# Mutating a minibinder against a Legionella DUF2845 protein

The starting design was a 93-residue helical minibinder that laid its first and third helices against a DUF2845 domain-containing protein from Legionella.

Target sequence: MKRLMMLAGLLMALSPMAVQAMRCQQSLVYEGDTKFAVLKKCGEPLAKEIREDRQLLLDAWGNPVGESIRQIEVWTYQNSPNEFVYELTFENGRVKSIDASRH

Starting binder: SVKELIRAQHRLDQEVIAAKGDSAKYKKYLVEAEDQIVAVKDAIEKVEKALEEAEHSDHAKIDVLEDRLKILEDFLAMLQDNRIWIKEKLAAQ

The predicted pose of the binder on its target:
């Protein structure tokens, strides 16, 4: 009884994580893909935005202990006006997030 | 510095994407990509050594080094894919 309840509790705790993917022709783009992997799968995006972002590294007390520098790049894809608009956010050249929206 | 490596890597990516079939540019950029891969691998080795030598209780130092390592590993993966892209473009010539 307790073992079955623990197993059921564990399964309920394994909520489906949102796997963010974008389909390009016969390929899927996942988080972690490099910019060149995305170019290979999907070709050139409709738009690119590039910036450098600075982030302070803090200790447990909130004191700065260093600085992290991140390259942030956002690519926009859409096949047609009736399809989702995808925004791929790259951090240091790897897909960090994939956001889909309808117009 | 890591900052200089980040900016050099980003500039190389832009130049490689813009080369669009120019074999002379691809050959130049292949050399640059190989040079950057060597530099990034060397930086990774230095950070890994520093992590091995760090006091386990020095959480601030470990956090900084682990962040730096993650950034360098991401750039290495990018440079390796960039190199493959360049080699494929050259082979198609």
């Amino acid at each position: 009884m307790k073992r079955l309840m623990m197993l059921a509790g564990l399964l309920m705790a394994l909520s489906p994580m949102a796997v963010q993917a974008m389909r390009c022709q016969q390929s899927l783009v996942y988080e972690g893909d490099t910019k060149f992997a995305v170019l290979k799968k999907c070709g050139e995006p409709l738009a690119k935005e590039i910036r450098e972002d600075r982030q302070l590294l803090l200790d447990a007390w909130g004191n700065p202990v260093g600085e992290s520098i991140r390259q942030i790049e956002v690519w926009t894809y859409q096949n047609s006006p009736n399809e989702f608009v995808y925004e791929l956010t790259f951090e240091n050249g790897r897909v960090k997030s994939i956001d889909a929206s309808r117009h | 510095s890591v900052k200089e490596l980040i900016r050099a890597q980003h500039r190389l990516d832009q130049e490689v994407i813009a080369a669009k079939g120019d074999s002379a540019k691809y050959k130049k950029y292949l050399v640059e990509a190989e040079d950057q891969i060597v530099a990034v691998k060397d930086a990774i080795e230095k950070v890994e050594k520093a992590l091995e030598e760090a006091e386990h209780s020095d959480h601030a130092k470990i956090d900084v080094l682990e962040d730096r390592l993650k950034i360098l590993e991401d750039f290495l993966a990018m440079l390796q894919d960039n190199r493959i892209w360049i080699k494929e473009k050259l082979a198609a010539q």

All structures and outcomes here were predicted by computation, and none was measured.

Binder residues V16, I17, N82 and W85 gathered around F36 on a target helix, while D13 and E88 formed salt bridges with target K35 and K40. Helix 1 also crossed the target's strands at I50, E52 and I69. Helix 3 ran past target V65, L57 and R70, then R94 and T34. Each mutant was compared with the template, the best design up to that point.

## M78N

M78, in helix 3, rested against target T34, K35 and G93. With M78N, the binder was predicted to grip the target about as well as before. The asparagine hydrogen-bonded to the backbone of target K35 and touched F36, perhaps making up for the lost methionine packing. The starting design remained the template.

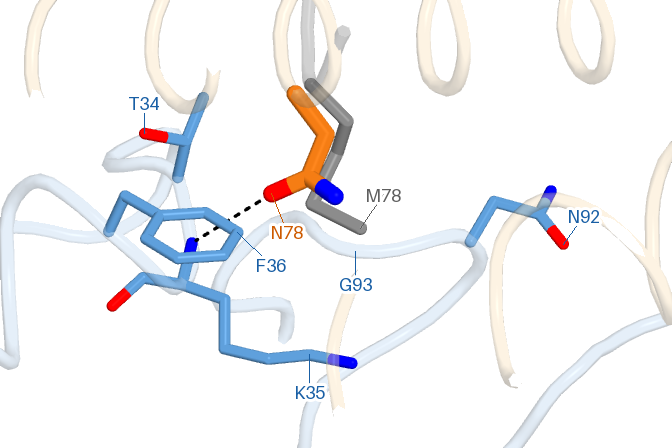
M78N beside target T34, K35, F36 and G93, with the old side chain gray, the new one orange and target residues blue. Here and below, any dashes link polar atoms that lie close in one sampled model; the text goes by what most predictions agree on, which may be fewer bonds.

## A77H+D81S

In helix 3, A77 grazed target T34 and R94, and D81 hydrogen-bonded to T34. Incorporating A77H+D81S sharply reduced predicted affinity. No reliable pose emerged, so crowding by the larger histidine remained only a guess.

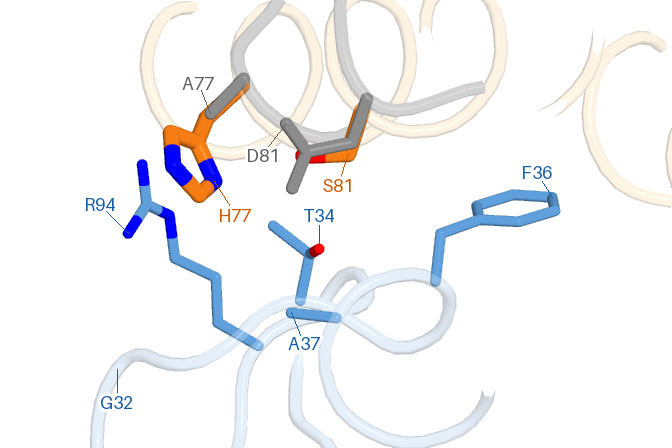
A77H+D81S laid onto the template's pose, near target T34, F36 and R94.

## F75N+E88Q

Also in helix 3, F75 lay against target N92, and E88 paired with target K40. Compared with the template, F75N+E88Q produced far looser predicted binding. The binder could not be placed with confidence. An aromatic ring and a charge had gone together, and their effects could not be separated.

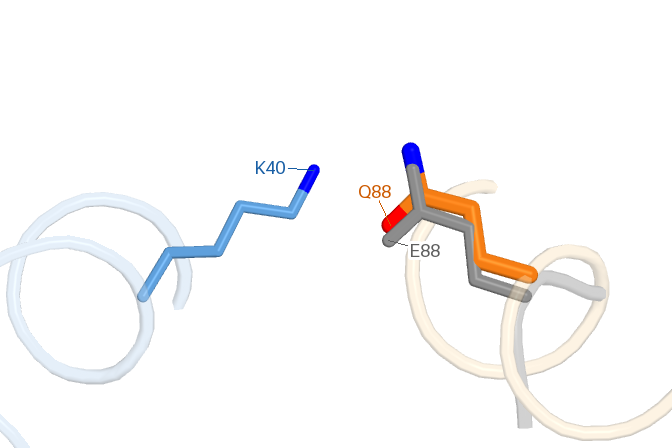
E88Q laid onto the template's pose, beside target K40.

## N82M

N82, in helix 3, held its polar amide against target F36. With N82M, the binder was predicted to grip the target far better. Methionine touched the same ring, and its flexible, nonpolar side chain probably suited that surface better. Elsewhere, binder I6 left target I69, and binder D13 came near the like-charged target E73. This mutant became the template.

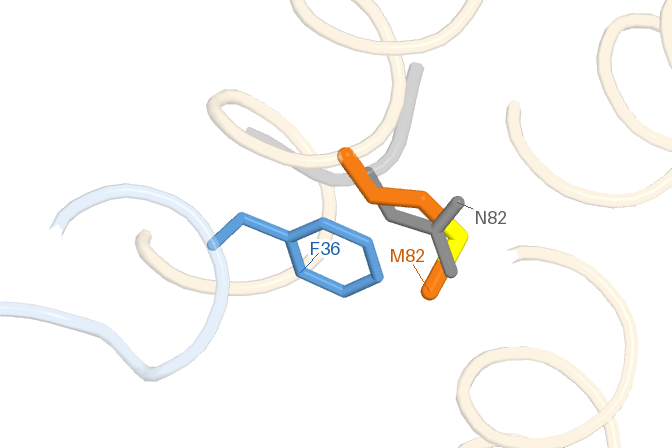
N82M beside target F36.

## D13Q+D63N+M78H

D13, in helix 1, formed a salt bridge with target K35. In helix 3, D63 brushed target L58, and M78 covered target T34, K35, F36 and G93. Incorporating all three mutations greatly reduced computed affinity. Q13 replaced the salt bridge with a hydrogen bond, N63 stayed marginal, and H78 lost target T34. The missing charge pair or the rigid ring at position 78 could have been responsible.

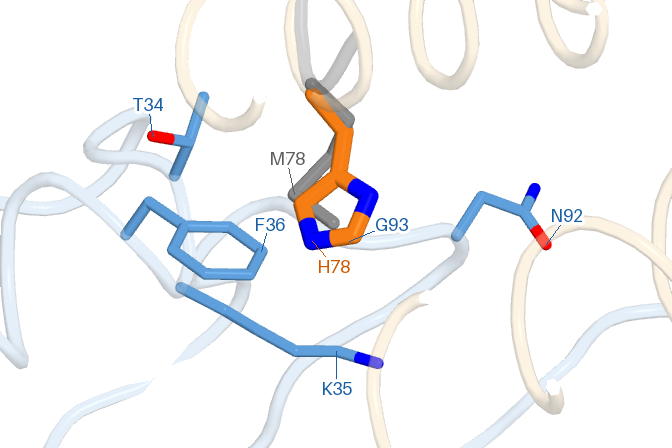
M78H among target T34, K35, F36 and G93.

## V64T+D74W+M82V

Along helix 3, V64 touched target L57 and V65, D74 paired with target R94, and M82 met target F36. Against the template, V64T+D74W+M82V produced much looser modelled binding. There was no dependable pose to inspect. Removing a salt bridge while altering nonpolar packing on either side plausibly cost too much.

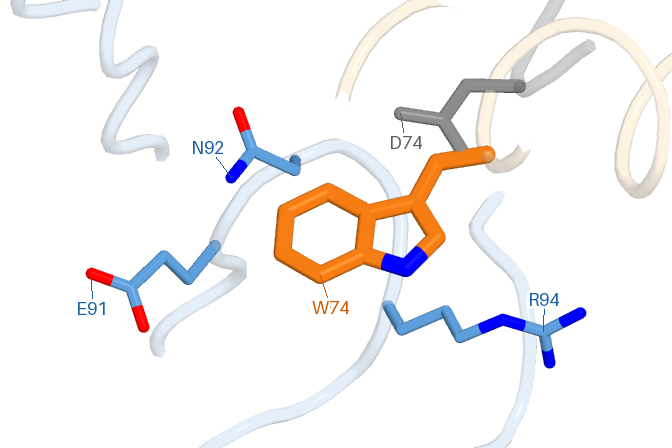
D74W near target E91, N92 and R94.

## I6Y+D81S

I6, in helix 1, leaned on target Q71, and D81, in helix 3, hydrogen-bonded to target T34. With I6Y+D81S, the predicted grip was about the same. Y6 touched target I69 and Q71 and hydrogen-bonded to E52, while serine preserved the bond to T34. The added contacts brought no net gain, and the template was kept. The tolerance of serine here cast suspicion on histidine in A77H+D81S.

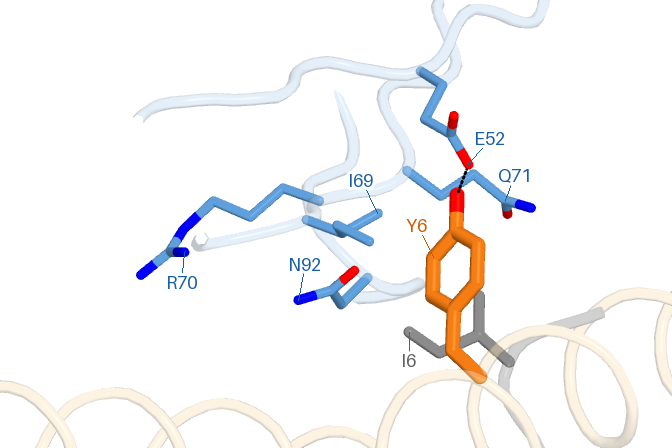
I6Y near target E52, I69 and Q71.

## I6V+M82K

I6 met target Q71 from helix 1, and M82 met target F36 from helix 3. Incorporating I6V+M82K reduced predicted affinity. Both new residues kept those partners, so the contacts alone did not explain the drop. A charged lysine was probably a poorer neighbor for the ring than methionine, though it was not tested alone.

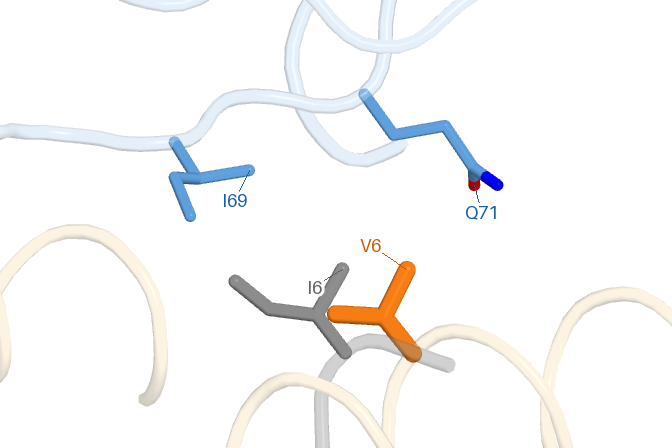
I6V beside target I69 and Q71.

## Q14R+D81L+M82V

Q14, in helix 1, only skimmed target K35, I50 and E73, while D81 and M82 engaged target T34 and F36, respectively. Relative to the template, Q14R+D81L+M82V produced far looser computed binding. The binder shifted, leaving R14 in faint contact with target L39 and E44. V82 still reached target F36, but the leucine side chain could not hydrogen-bond to T34. That loss may have contributed, as may the shorter reach of valine.

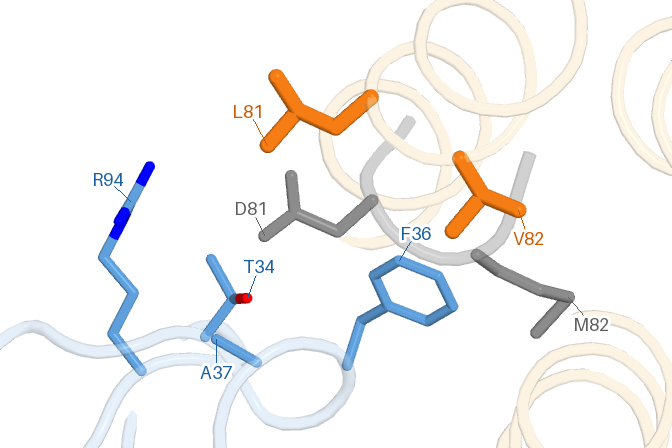
D81L+M82V near target T34, F36 and R94.

## R7E+E88K

R7, in helix 1, formed a salt bridge with target E52, as did E88, in helix 3, with target K40. With R7E+E88K, the binder was predicted to grip the target worse. E7 found no stable partner, and K88 sat near the positive target K40. Reversing the charges of both pairs likely explained the decline.

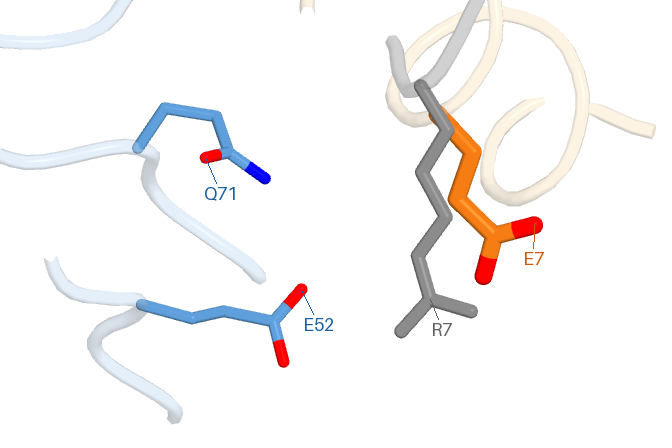
R7E near target E52 and Q71.

## R7V+D67L+D74G

R7 paired with target E52. In helix 3, D67 touched target L57 and hydrogen-bonded to S68, and D74 paired with target R94. Incorporating R7V+D67L+D74G cut modelled affinity steeply. The pose moved, V7 and L67 held no lasting contacts, and G74 hardly reached the target. The original polar contacts had probably helped keep the helices in register.

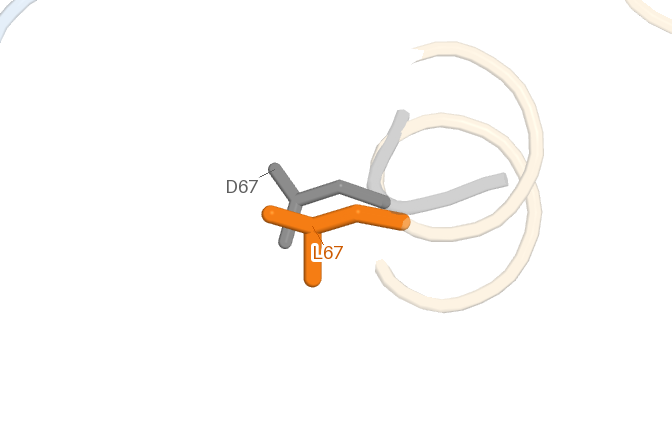
D67L, with the earlier binder laid onto the mutant's pose.

## Q14H+D67Y+M82W

Q14 sat at the fringe of the interface, D67 bonded to target S68, and M82 rested on target F36. Compared with the template, Q14H+D67Y+M82W produced much looser predicted binding. No trustworthy pose was obtained. The large rings may have overfilled the contact face of helix 3, but no single mutation could be blamed.

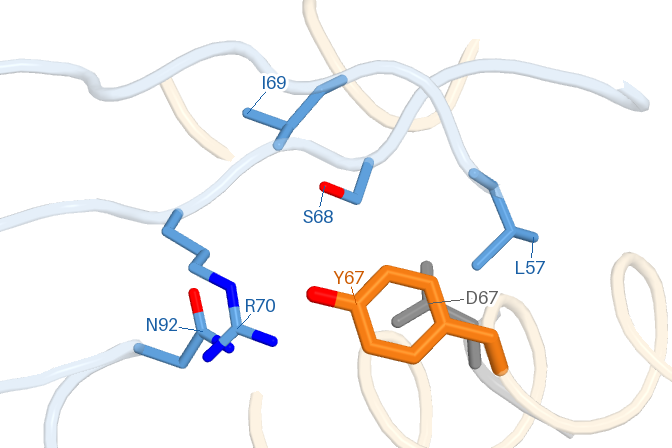
D67Y near target L57, S68 and R70.

## D74N

D74, midway along helix 3, lay against target R94 and formed a salt bridge with it. With D74N, the binder gripped the target worse in the prediction. Asparagine kept the packing but lost the salt bridge. Because the two side chains are nearly the same size, this single mutation pointed to the negative charge as the useful feature.

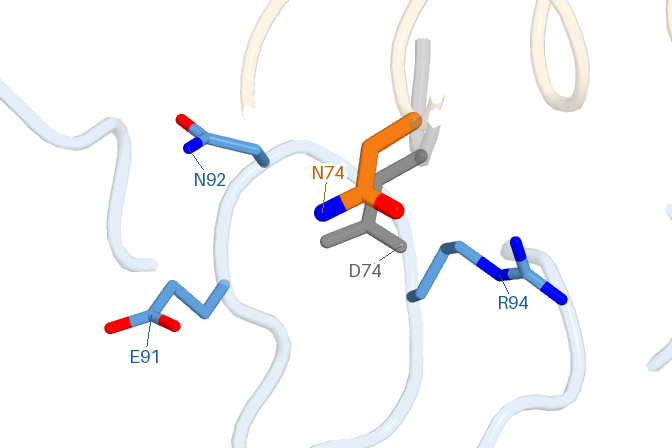
D74N beside target E91, N92 and R94.

## D74K

The same aspartate, the partner of target R94, was changed to lysine. Incorporating D74K greatly reduced predicted affinity, and the complex had no convincing pose. Repulsion from the arginine was a likely cause, consistent with the order at this position: negative ahead of neutral, and neutral ahead of positive.

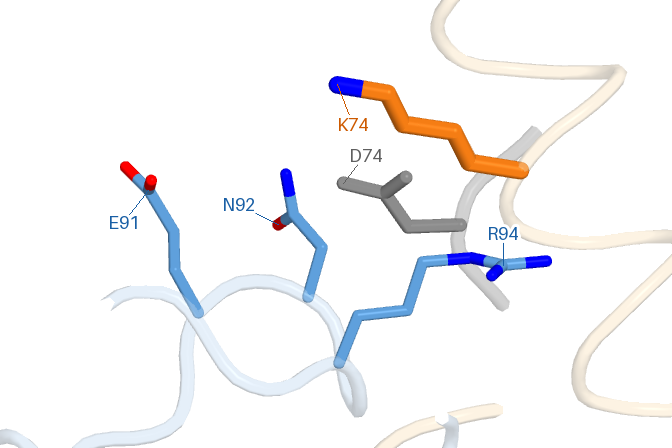
D74K near target E91, N92 and R94.

## D63I+M78N

In helix 3, D63 made only glancing contact with target L58, while M78 lay over target T34, K35, F36 and G93. Against the template, D63I+M78N produced tighter predicted binding. I63 packed against target D59 and V65, and N78 hydrogen-bonded to the backbone of target K35 and F36.

Isoleucine plausibly helped by adding nonpolar contact and removing an acid near target D59. M78N alone had been neutral, but that was before N82M, so its share remained uncertain. Both mutations entered the template.

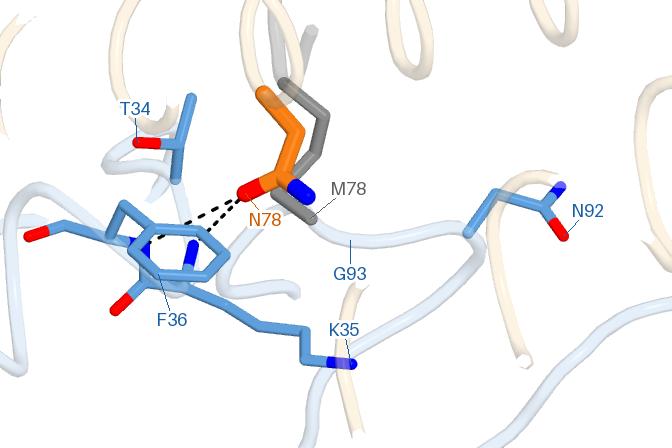
M78N among target T34, K35, F36 and G93.

## I6V+E88D

I6, early in helix 1, touched target Q71, and E88, late in helix 3, paired with target K40. With I6V+E88D, the modelled grip was about the same. Both shorter side chains kept their contacts, suggesting that charge mattered more than length at position 88. The template did not change.

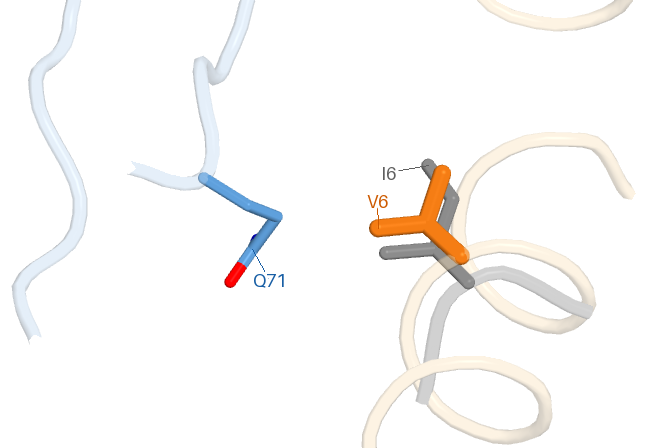
I6V beside target Q71.

## I6V+I71T+F75I

I6 rested on target Q71, while I71 and F75, a turn apart in helix 3, both pressed on target N92. Incorporating I6V+I71T+F75I boosted predicted affinity. V6 touched target I69 as well as Q71, whereas T71 and I75 only grazed target N92. In helix 1, K3 gained contact with target I69 and R7 regained its salt bridge to target E52. Binder H10 left target I50 and hydrogen-bonded to target E73.

Less bulk against the polar loop may have let helix 1 settle more favorably, although no mutation was isolated. All three were carried into the template.

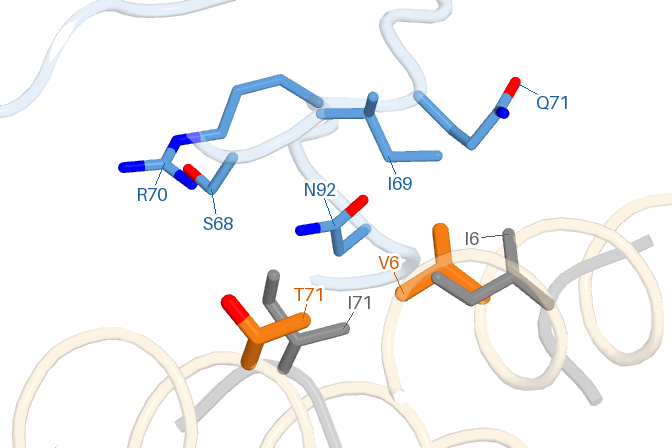
I6V+I71T near target I69, R70, Q71 and N92.

## D74T+M82G

In helix 3, D74 paired with target R94, and M82 covered target F36. Compared with the template, D74T+M82G produced looser computed binding. T74 and G82 scarcely reached those partners, and binder D13 lost its salt bridge to target K35. New contacts elsewhere, including a hydrogen bond from N78 to the backbone of target N92, apparently did not compensate. The template was kept.

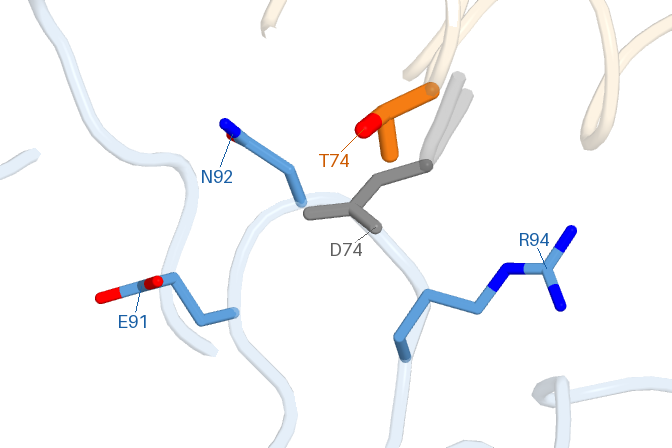
D74T near target E91, N92 and R94.

## I6V+D63I+I71T+F75I+M78N+N82M

The best design overall carried these six mutations. It had a confidently modelled interface and was predicted to bind far better than the start.

Final binder: SVKELVRAQHRLDQEVIAAKGDSAKYKKYLVEAEDQIVAVKDAIEKVEKALEEAEHSDHAKIIVLEDRLKTLEDILANLQDMRIWIKEKLAAQ

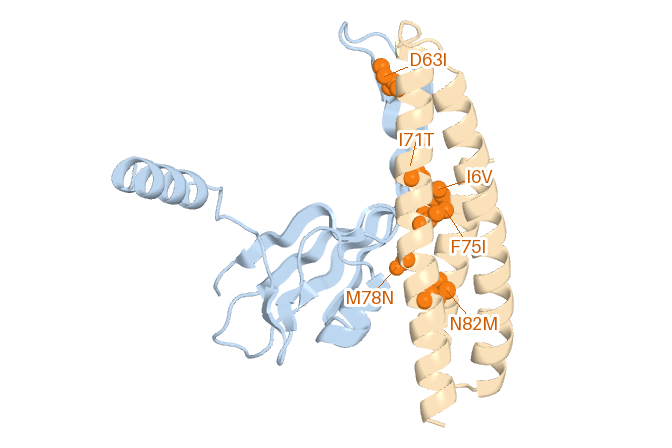
The final complex, with the target pale blue, the binder pale orange and side chains that differ from the start as orange spheres.

## What the target wanted from a binder

The predictions favored a nonpolar surround for target F36, supplied by binder V16, I17, W85 and M82. The clearest evidence was for methionine at position 82, while the other three were never varied. Mutants with lysine, valine, tryptophan or glycine there all fell behind, though each carried other mutations.

Around that patch, the predictions favored complementary charges, most clearly an acid at binder position 74 facing target R94. Combined mutants also supported an acid at 13 for target K35, either acid at 88 for target K40, and arginine at 7 for target E52. The best design kept D67 against target S68 and R70. Aspartate or serine at 81 could hydrogen-bond to target T34, and position 78 accepted either methionine for packing or asparagine for bonding to the target backbone.

Isoleucine at binder position 63, near target V65, and smaller side chains at 71 and 75, opposite target N92, were favored in the combinations tried. The predictions argued against neutralizing or reversing the paired charges and, less certainly, against introducing bulky rings at binder positions 67, 74, 77, 78 and 82.